Client: The target is a YdaS family helix-turn-helix protein from Terasakiella.

Target sequence: MNDHLKEQAQQALKKALEPRGMKAAVSRAVGITIAAVSKWPVCPDEHVATVENVTGVSRQVLRPDLAEIFGKPPSAAE

Starting antibody Fv, with HC and LC each numbered sequentially: VH: EVKLEESGGGLVQPGGSMKLSCAASGFTFSKHIMDWVRQSPEKGLEWVAEILNEKNPGAIHYAESVKGRFTVSRDDSKSSVYLQMNSLRAEDTGIYYCSGDGFEYWGQGTLVTVSA VL: QVVLTQSPGIMSASPGEKVTITCSASSSIDEVYWFQQKPGTSPKLWIYSTSKLESGVPARFRGSGSGTSYSLTISRMEAEDAATYYCQQSGALPITFGGGTKLEIK

Co-folded model of the target and the binder:
Amino acid sequence: MNDHLKEQAQQALKKALEPRGMKAAVSRAVGITIAAVSKWPVCPDEHVATVENVTGVSRQVLRPDLAEIFGKPPSAAE
Amino acid sequence: EVKLEESGGGLVQPGGSMKLSCAASGFTFSKHIMDWVRQSPEKGLEWVAEILNEKNPGAIHYAESVKGRFTVSRDDSKSSVYLQMNSLRAEDTGIYYCSGDGFEYWGQGTLVTVSA
Amino acid sequence: QVVLTQSPGIMSASPGEKVTITCSASSSIDEVYWFQQKPGTSPKLWIYSTSKLESGVPARFRGSGSGTSYSLTISRMEAEDAATYYCQQSGALPITFGGGTKLEIK
């Protein structure tokens, strides 16, 4: 993952977890501690779908470095 | 200024139904976790339900005592959250609070009395 | 479910006394929130993330703890601090509250 995409992923996760209580909600859904969620540098590959479901932030925004694996965003034309 | 205002409470018989509403203003509603909490002299504060976002079933959670009877929903375009209560029991009696932004904001509550 | 047990259930303190209210969890949790409630009003968020004071909360309040043991401390009781205090956890479902501690002024 190049440095530009890593920074985007880091900022996306920070913004997704910014609402009060959101770290706790993600921690419950994933089954780890709030402290562990707080240490994530980017949304982990294995938790992207869960974090999207909890936060409402799309997987393409959370992990722009994985965009080809996820396909086009839902609002993109085919 | 953030405001939460609950409405829809009142007197209802056991087995009856009631829908509570909570209207929100003064914050970006669509990004915030919304909860229902009830309070009674016998049980104190009791969490009832939580809705994290409008879209996803995995973003809705209930206390065990209300699962299958209560449904929480939200309409982000109206900045509102709702609690549909069915099969009401006497132990559901209490003041129902709408709480927003991870329990930072609370409405003044609406009284629900379940009595024959 | 995580049961939060508050102690004491009721207490009185004179102006200037140090007050400590405890919240014990039945299993380890990451953090607690504290709420203040006065009669006829809704709860107010008072302390979040165990130790962080909500805006407008007097500096005489302190939250601390970890694991299963948490506390709210008032360094010097004032008349306006008379209220019921509740701890809460949201790190595990169901979200649970403590039974409350009613703090009265002597």
């Amino acid at each position: 993952m190049n440095d530009h995409l890593k920074e985007q992923a880091q900022q996306a996760l920070k913004k997704a977890l910014e609402p009060r209580g959101m770290k706790a909600a993600v921690s419950r859904a994933v089954g780890i501690t709030i402290a562990a969620v707080s240490k994530w540098p980017v949304c982990p590959d294995e938790h992207v779908a869960t974090v999207e479901n909890v936060t409402g932030v799309s997987r393409q925004v959370l992990r722009p470095d994985l965009a080809e694996i996820f396909g086009k965003p839902p609002s993109a034309a085919e | 200024e953030v405001k939460l205002e609950e409405s829809g409470g009142g007197l209802v018989q056991p087995g009856g139904s009631m829908k509570l509403s909570c209207a929100a203003s003064g914050f970006t509603f669509s990004k915030h976790i919304m909860d229902w909490v009830r309070q009674s002299p016998e049980k104190g504060l009791e969490w009832v339900a939580e809705i994290l976002n409008e879209k996803n079933p995995g973003a809705i959670h209930y206390a065990e005592s209300v699962k299958g009877r209560f449904t929480v929903s939200r309409d982000d375009s109206k900045s509102s959250v709702y609690l549909q209560m069915n099969s009401l029991r006497a132990e559901d009696t209490g003041i129902y609070y709408c709480s927003g932004d991870g329990f930072e904001y609370w409405g003044q509550g609406t009284l629900v009395t379940v009595s024959a | 479910q995580v049961v939060l047990t508050q102690s004491p259930g009721i207490m009185s303190a004179s102006p200037g006394e140090k007050v400590t209210i405890t919240c014990s969890a039945s299993s380890s949790i990451d953090e607690v929130y504290w709420f203040q409630q006065k009669p006829g009003t809704s709860p107010k968020l008072w302390i979040y993330s165990t130790s962080k004071l909500e805006s407008g909360v007097p500096a005489r309040f302190r939250g601390s703890g970890s694991g299963t043991s948490y506390s709210l401390t008032i360094s010097r009781m004032e008349a306006e601090d008379a209220a019921t205090y509740y701890c809460q956890q949201s790190g595990a479902l169901p979200i649970t509250f403590g039974g409350g501690t009613k703090l009265e002024i002597k």

Consultant: Every structure and outcome here is computed rather than measured.

Client: What happens with LC D30G and LC I95Y together?

Consultant: The pair is predicted to be very harmful. LC D30, in CDR-L1, rests against target T33 and I34 and hydrogen-bonds to the I34 backbone, while LC I95 only grazes target R28. The variant cannot be placed reliably. Glycine removes a bonding side chain and tyrosine adds bulk, so either could be responsible.

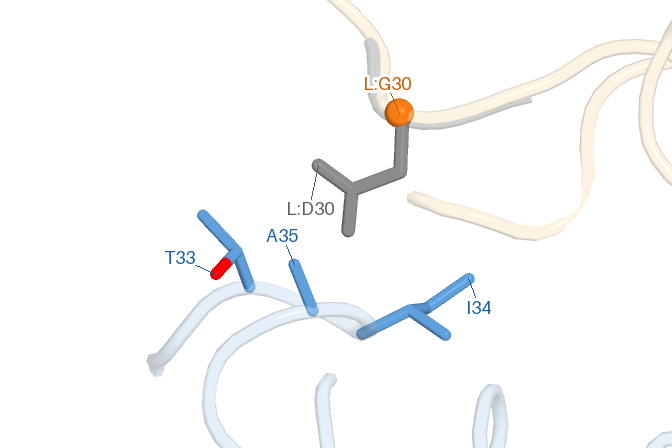
LC D30G near target T33, I34 and A35, overlaid on the earlier pose, with the old side chain gray, the new one orange and target residues blue. Throughout, dashed lines are the polar contacts of just the one model drawn; some don't hold up in repeat predictions, and the text doesn't count them.

Client: How about LC S90D, in CDR-L3?

Consultant: It comes out behind in the prediction. LC S90 bonds to target R28 through its backbone, and with aspartate the binding pose becomes uncertain. An acid near arginine sounds attractive, but this side chain may sit where a charge is poorly accommodated.

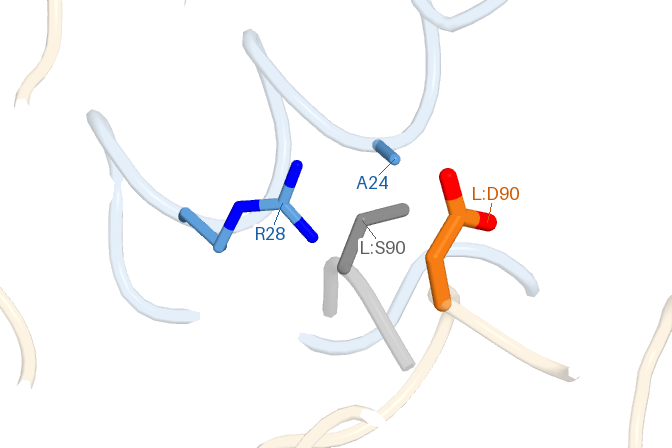
LC S90D with target A24 and R28.

Client: And next door, LC G91D?

Consultant: That is predicted to be severely damaging. The glycine only brushes target R28 and I34, yet the aspartate variant has no dependable pose. Perhaps the loop needs glycine's small size or backbone freedom.

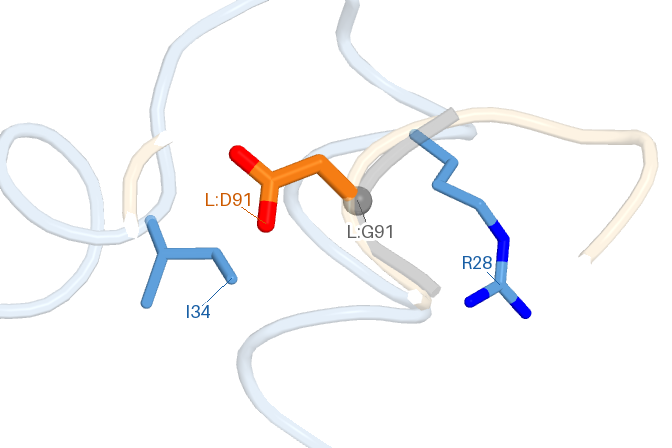
LC G91D near target R28 and I34, overlaid on the earlier pose.

Client: What does LC Y48E do?

Consultant: It is predicted to be harmless, with no real gain. This framework tyrosine lies against target R20, and glutamate forms a salt bridge with the same arginine. Charge pairing seems to compensate for the lost packing. The starting design remains the current lead.

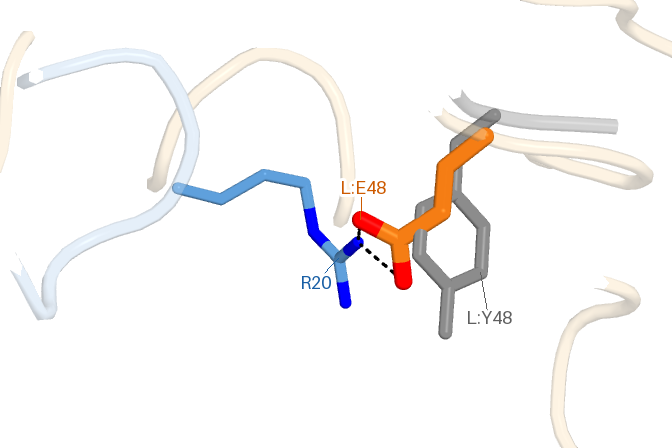
LC Y48E with target R20.

Client: What about LC L93F?

Consultant: The prediction puts it far behind. LC L93, in CDR-L3, packs against target R28, whereas phenylalanine leaves the complex poorly defined. Both are hydrophobic, so the rigid, wider ring is probably the wrong shape for this spot.

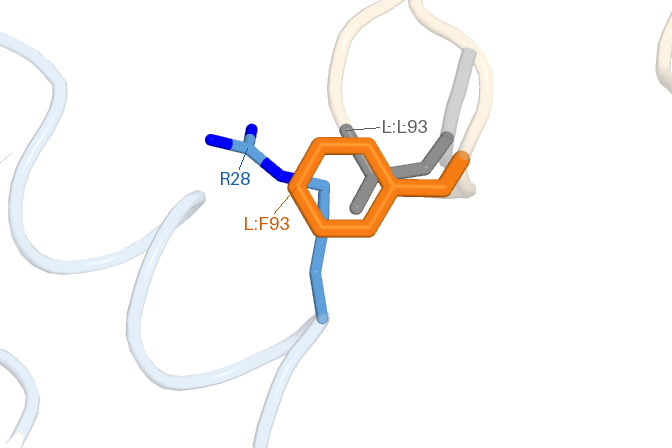
LC L93F with target R28.

Client: How does LC G91Q fare?

Consultant: It is predicted to be harmful, though less so than aspartate there. Glutamine skims target R28 and I34 just as glycine does, so the contacts don't explain the drop. Both results fit a loop that prefers glycine.

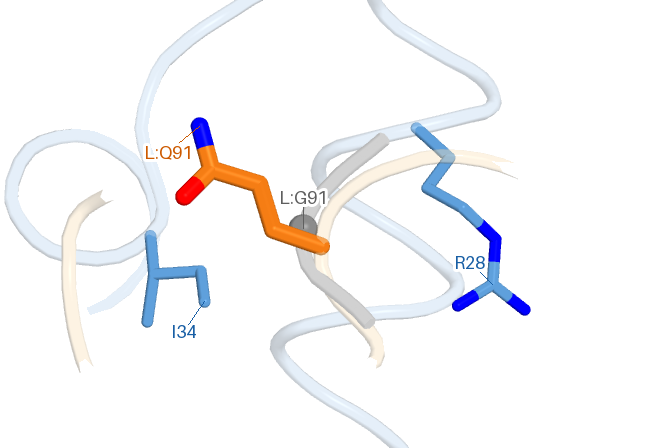
LC G91Q with target R28 and I34.

Client: Suppose HC N56D is combined with LC E31P?

Consultant: Together they come out well behind in the prediction, with no trustworthy pose. HC N56, in CDR-H2, sits against target N53 and bonds to its backbone, and LC E31 contacts target I34. Aspartate gives up a side-chain hydrogen-bond donor and proline constrains CDR-L1, but their effects can't be separated.

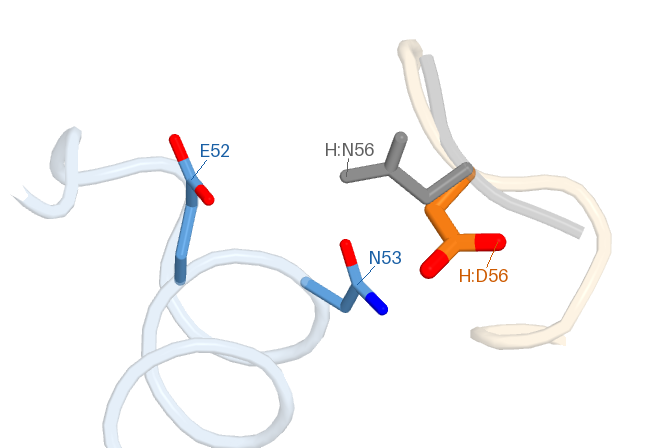
HC N56D with target E52 and N53.

Client: And LC D30E?

Consultant: This substitution is predicted to be helpful, and the design becomes the current lead. Glutamate keeps the packing on target T33 and I34 and the I34 backbone bond, and adds a bond to the A35 backbone. Its extra length likely helps the carboxylate reach the exposed amides at the start of that helix. HC N53 also gains contact with target G56.

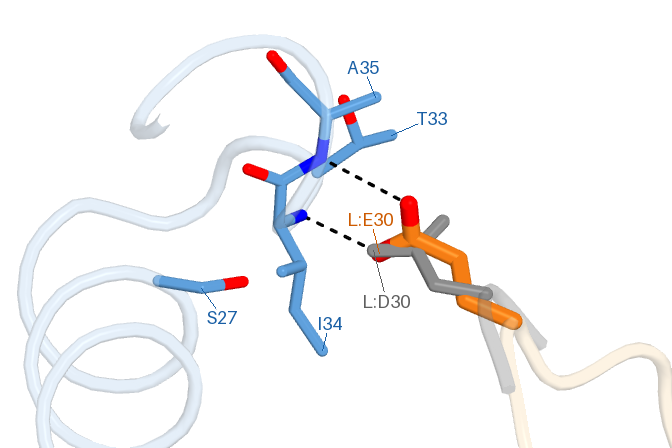
LC D30E with target S27, T33, I34 and A35.

Client: On that background, what about HC L52R with HC G102A?

Consultant: The combination is predicted to be highly damaging, and its placement is unreliable. HC L52, in CDR-H2, lies against target A25 and V54, a nonpolar patch that arginine should suit poorly. HC G102, in CDR-H3, has only a faint contact with target R20 but may lack room for a methyl group. Either could contribute.

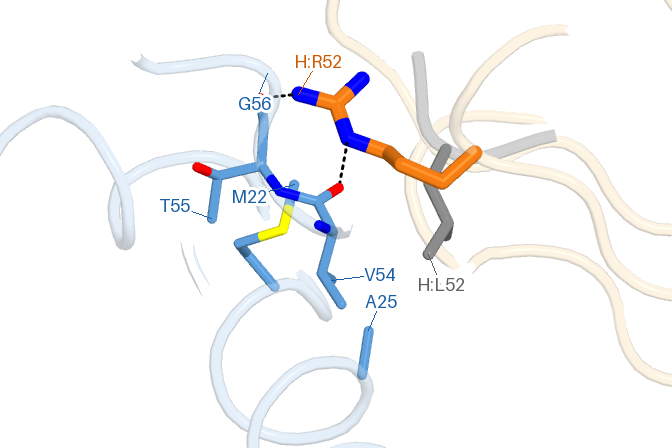
HC L52R with target M22, A25, V54, T55 and G56.

Client: What comes of HC D101Y plus LC L93Q?

Consultant: That design falls far behind in the prediction. Before the change, HC D101 in CDR-H3 bonds to the target R20 backbone and LC L93 leans on target R28. Afterwards no pose is convincing. A bulky ring replaces an acid and a polar group replaces leucine, and neither can be singled out.

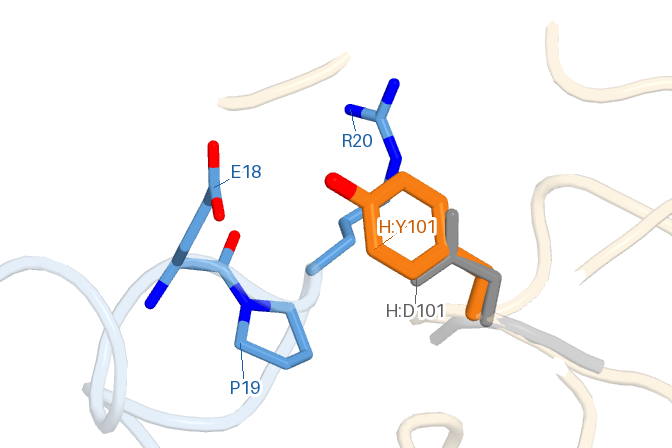
HC D101Y near target E18, P19 and R20, overlaid on the earlier pose.

Client: What about HC L52I?

Consultant: It is predicted to be advantageous and gives the new current lead. Isoleucine retains target V54 and trades A25 for M22, while HC N53 loses its contact with target G56. Branching closer to the backbone may fit this hydrophobic patch better.

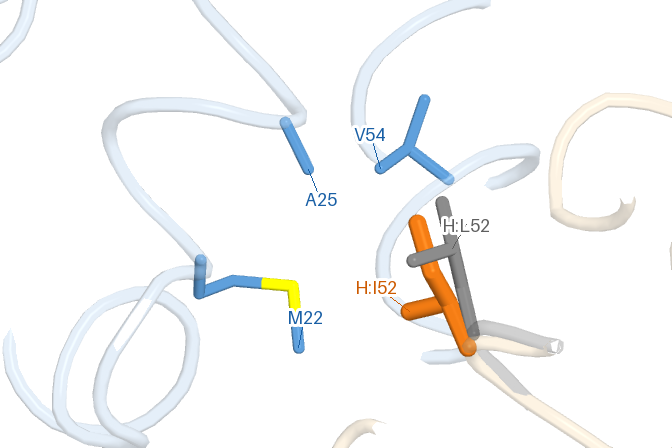
HC L52I with target M22, A25 and V54.

Client: And HC D101V?

Consultant: It is predicted to be tolerated, leaving the current lead in place. Valine gives up the bond to the target R20 backbone and hardly meets that residue, while HC H32 gains packing against target P19. The bond appears dispensable, or the new packing offsets its loss.

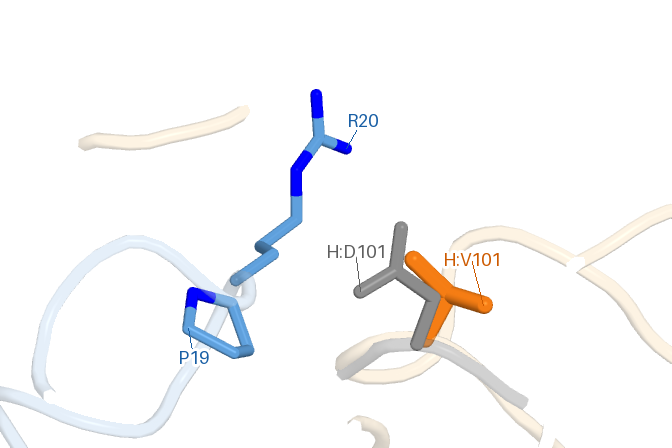
HC D101V with target P19 and R20.

Client: How does HC E50P turn out?

Consultant: The substitution is predicted to be extremely harmful. HC E50, in CDR-H2, forms a salt bridge with target R28, and the proline variant has no settled pose. Losing the charge pair is a plausible cause, though proline could also distort the backbone.

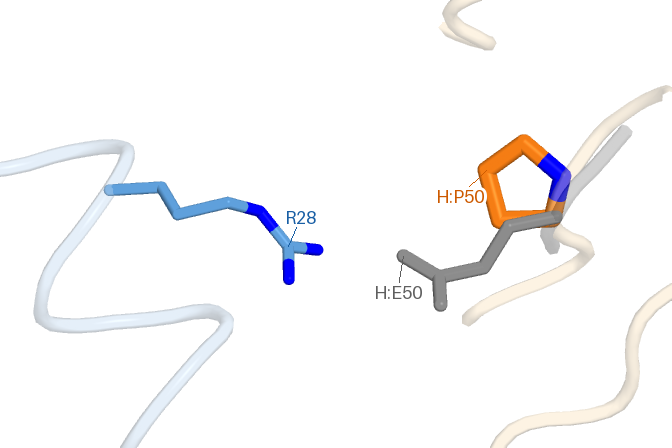
HC E50P near target R28, overlaid on the earlier pose.

Client: What if HC N56S is paired with LC E30D?

Consultant: They come out behind in the prediction. In the current lead, HC N56 bonds to the backbones of target E52 and N53, and serine keeps its N53 contacts but loses E52. LC D30 again misses the target A35 backbone. The earlier gain from glutamate suggests this reversal costs something, while serine's share is unknown.

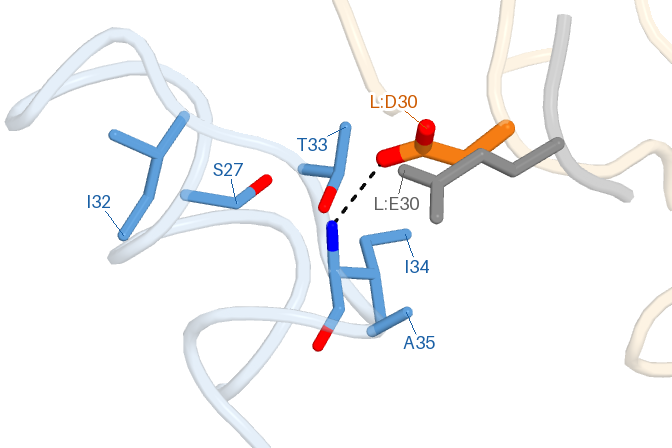
LC E30D with target S27, I32, T33, I34 and A35.

Client: What about HC H32L, in CDR-H1?

Consultant: It is predicted to be harmless but no better, so it isn't kept. The histidine only glances off target P19, and leucine makes no consistent contact. This position seems peripheral.

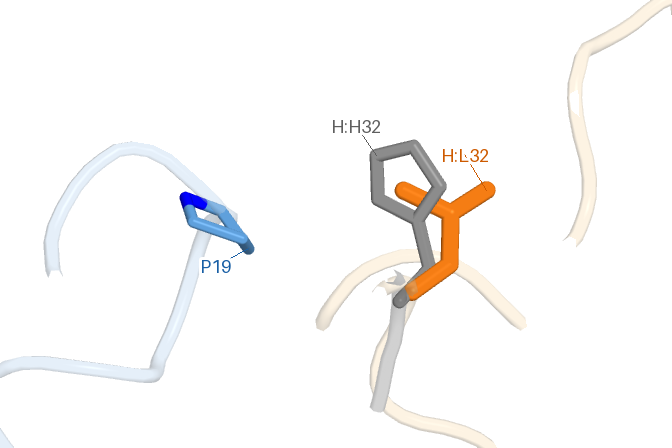
HC H32L with target P19.

Client: And HC G102L?

Consultant: It is predicted to be badly damaging. Where glycine just grazes target R20, leucine presses against target G21. However, HC N56 loses its bond to the target E52 backbone, HC D101 its bond to the R20 backbone, and LC E31 its packing on I34. Such scattered losses suggest that the added bulk shifts the whole antibody.

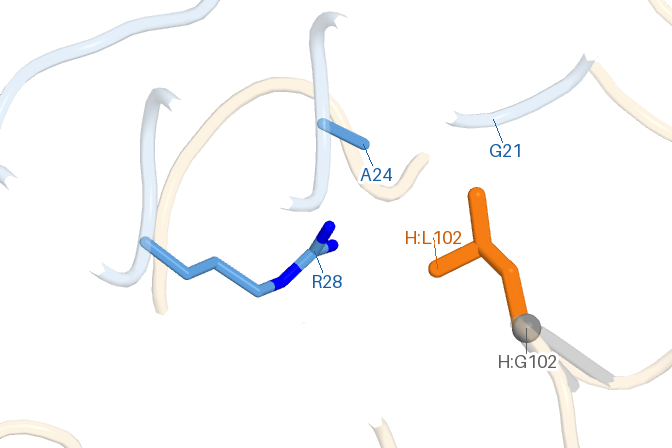
HC G102L with target G21, A24 and R28, the old binder overlaid on the new pose.

Client: How do HC N56Y and LC S90I do together?

Consultant: They come out ahead in the prediction, and both enter the current lead. HC Y56 replaces asparagine's backbone bonds with a hydrogen bond to target E52 and packing across E52, N53 and G56. LC I90 keeps its backbone bond to target R28 and adds nonpolar contact with A24. HC N53 also regains target G56. Broader packing may explain the gain, but the credit can't be divided.

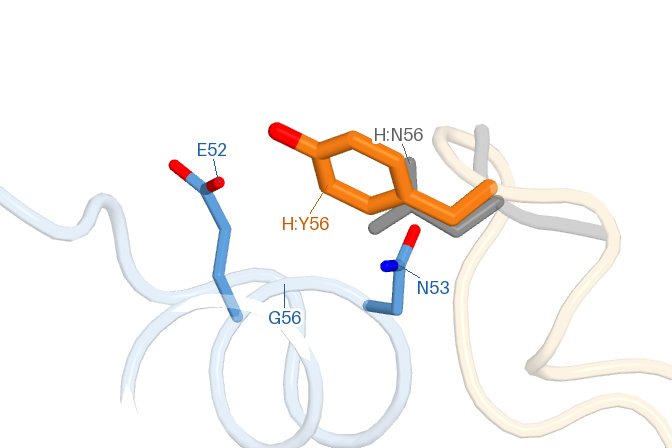
HC N56Y with target E52, N53 and G56.

Client: What does HC Y56K do?

Consultant: Lysine is predicted to be harmful. It forms a salt bridge with target E52 and still lies against E52 and N53, but loses G56. HC N53 also drops its bond to the target N53 backbone. The ring's broad surface seems worth more here than a charge pair.

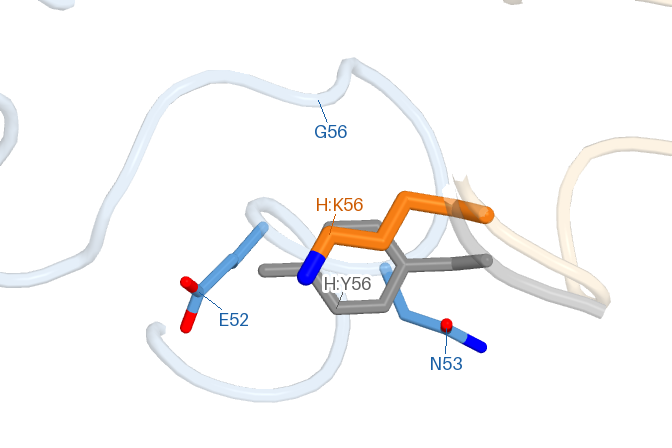
HC Y56K with target E52, N53 and G56.

Client: Which design is best overall?

Consultant: The one carrying HC L52I, HC N56Y, LC D30E and LC S90I. It comes out far ahead of the start in the prediction, with a confidently modelled interface.

Final sequence: VH: EVKLEESGGGLVQPGGSMKLSCAASGFTFSKHIMDWVRQSPEKGLEWVAEIINEKYPGAIHYAESVKGRFTVSRDDSKSSVYLQMNSLRAEDTGIYYCSGDGFEYWGQGTLVTVSA VL: QVVLTQSPGIMSASPGEKVTITCSASSSIEEVYWFQQKPGTSPKLWIYSTSKLESGVPARFRGSGSGTSYSLTISRMEAEDAATYYCQQIGALPITFGGGTKLEIK

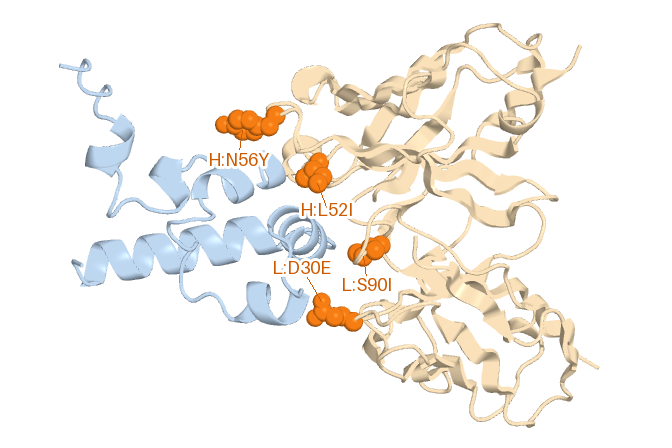
The final complex, with the target pale blue, the binder pale orange and side chains that differ from the start as orange spheres.

Client: So what does this target want from a binder?

Consultant: The predictions favor acids and packing partners around its arginines. Target R28 pairs with HC E50, lies against LC L93 and bonds to the backbone of LC I90. Target R20 pairs with HC E104 and LC E54 and rests against LC L45 and Y48, where glutamate serves about as well as tyrosine.

They also favor glutamate at LC 30, long enough to reach the target I34 and A35 backbone, and isoleucine at HC 52 against target M22 and V54, with HC I33 covering G21 and M22. Tyrosine at HC 56, spread over target E52, N53 and G56, is favored in combination with isoleucine at LC 90 against A24. HC 32 and 101 allow some variation, and HC K31 remains near the like-charged target K15, with unknown effect.

The predictions argue against replacing the glycines at LC 91 and HC 102 with larger residues, and against aspartate at LC 90, phenylalanine at LC 93, proline at HC 50 and lysine at HC 56. A new contact or complementary charge seems useful only when the surrounding fit is preserved.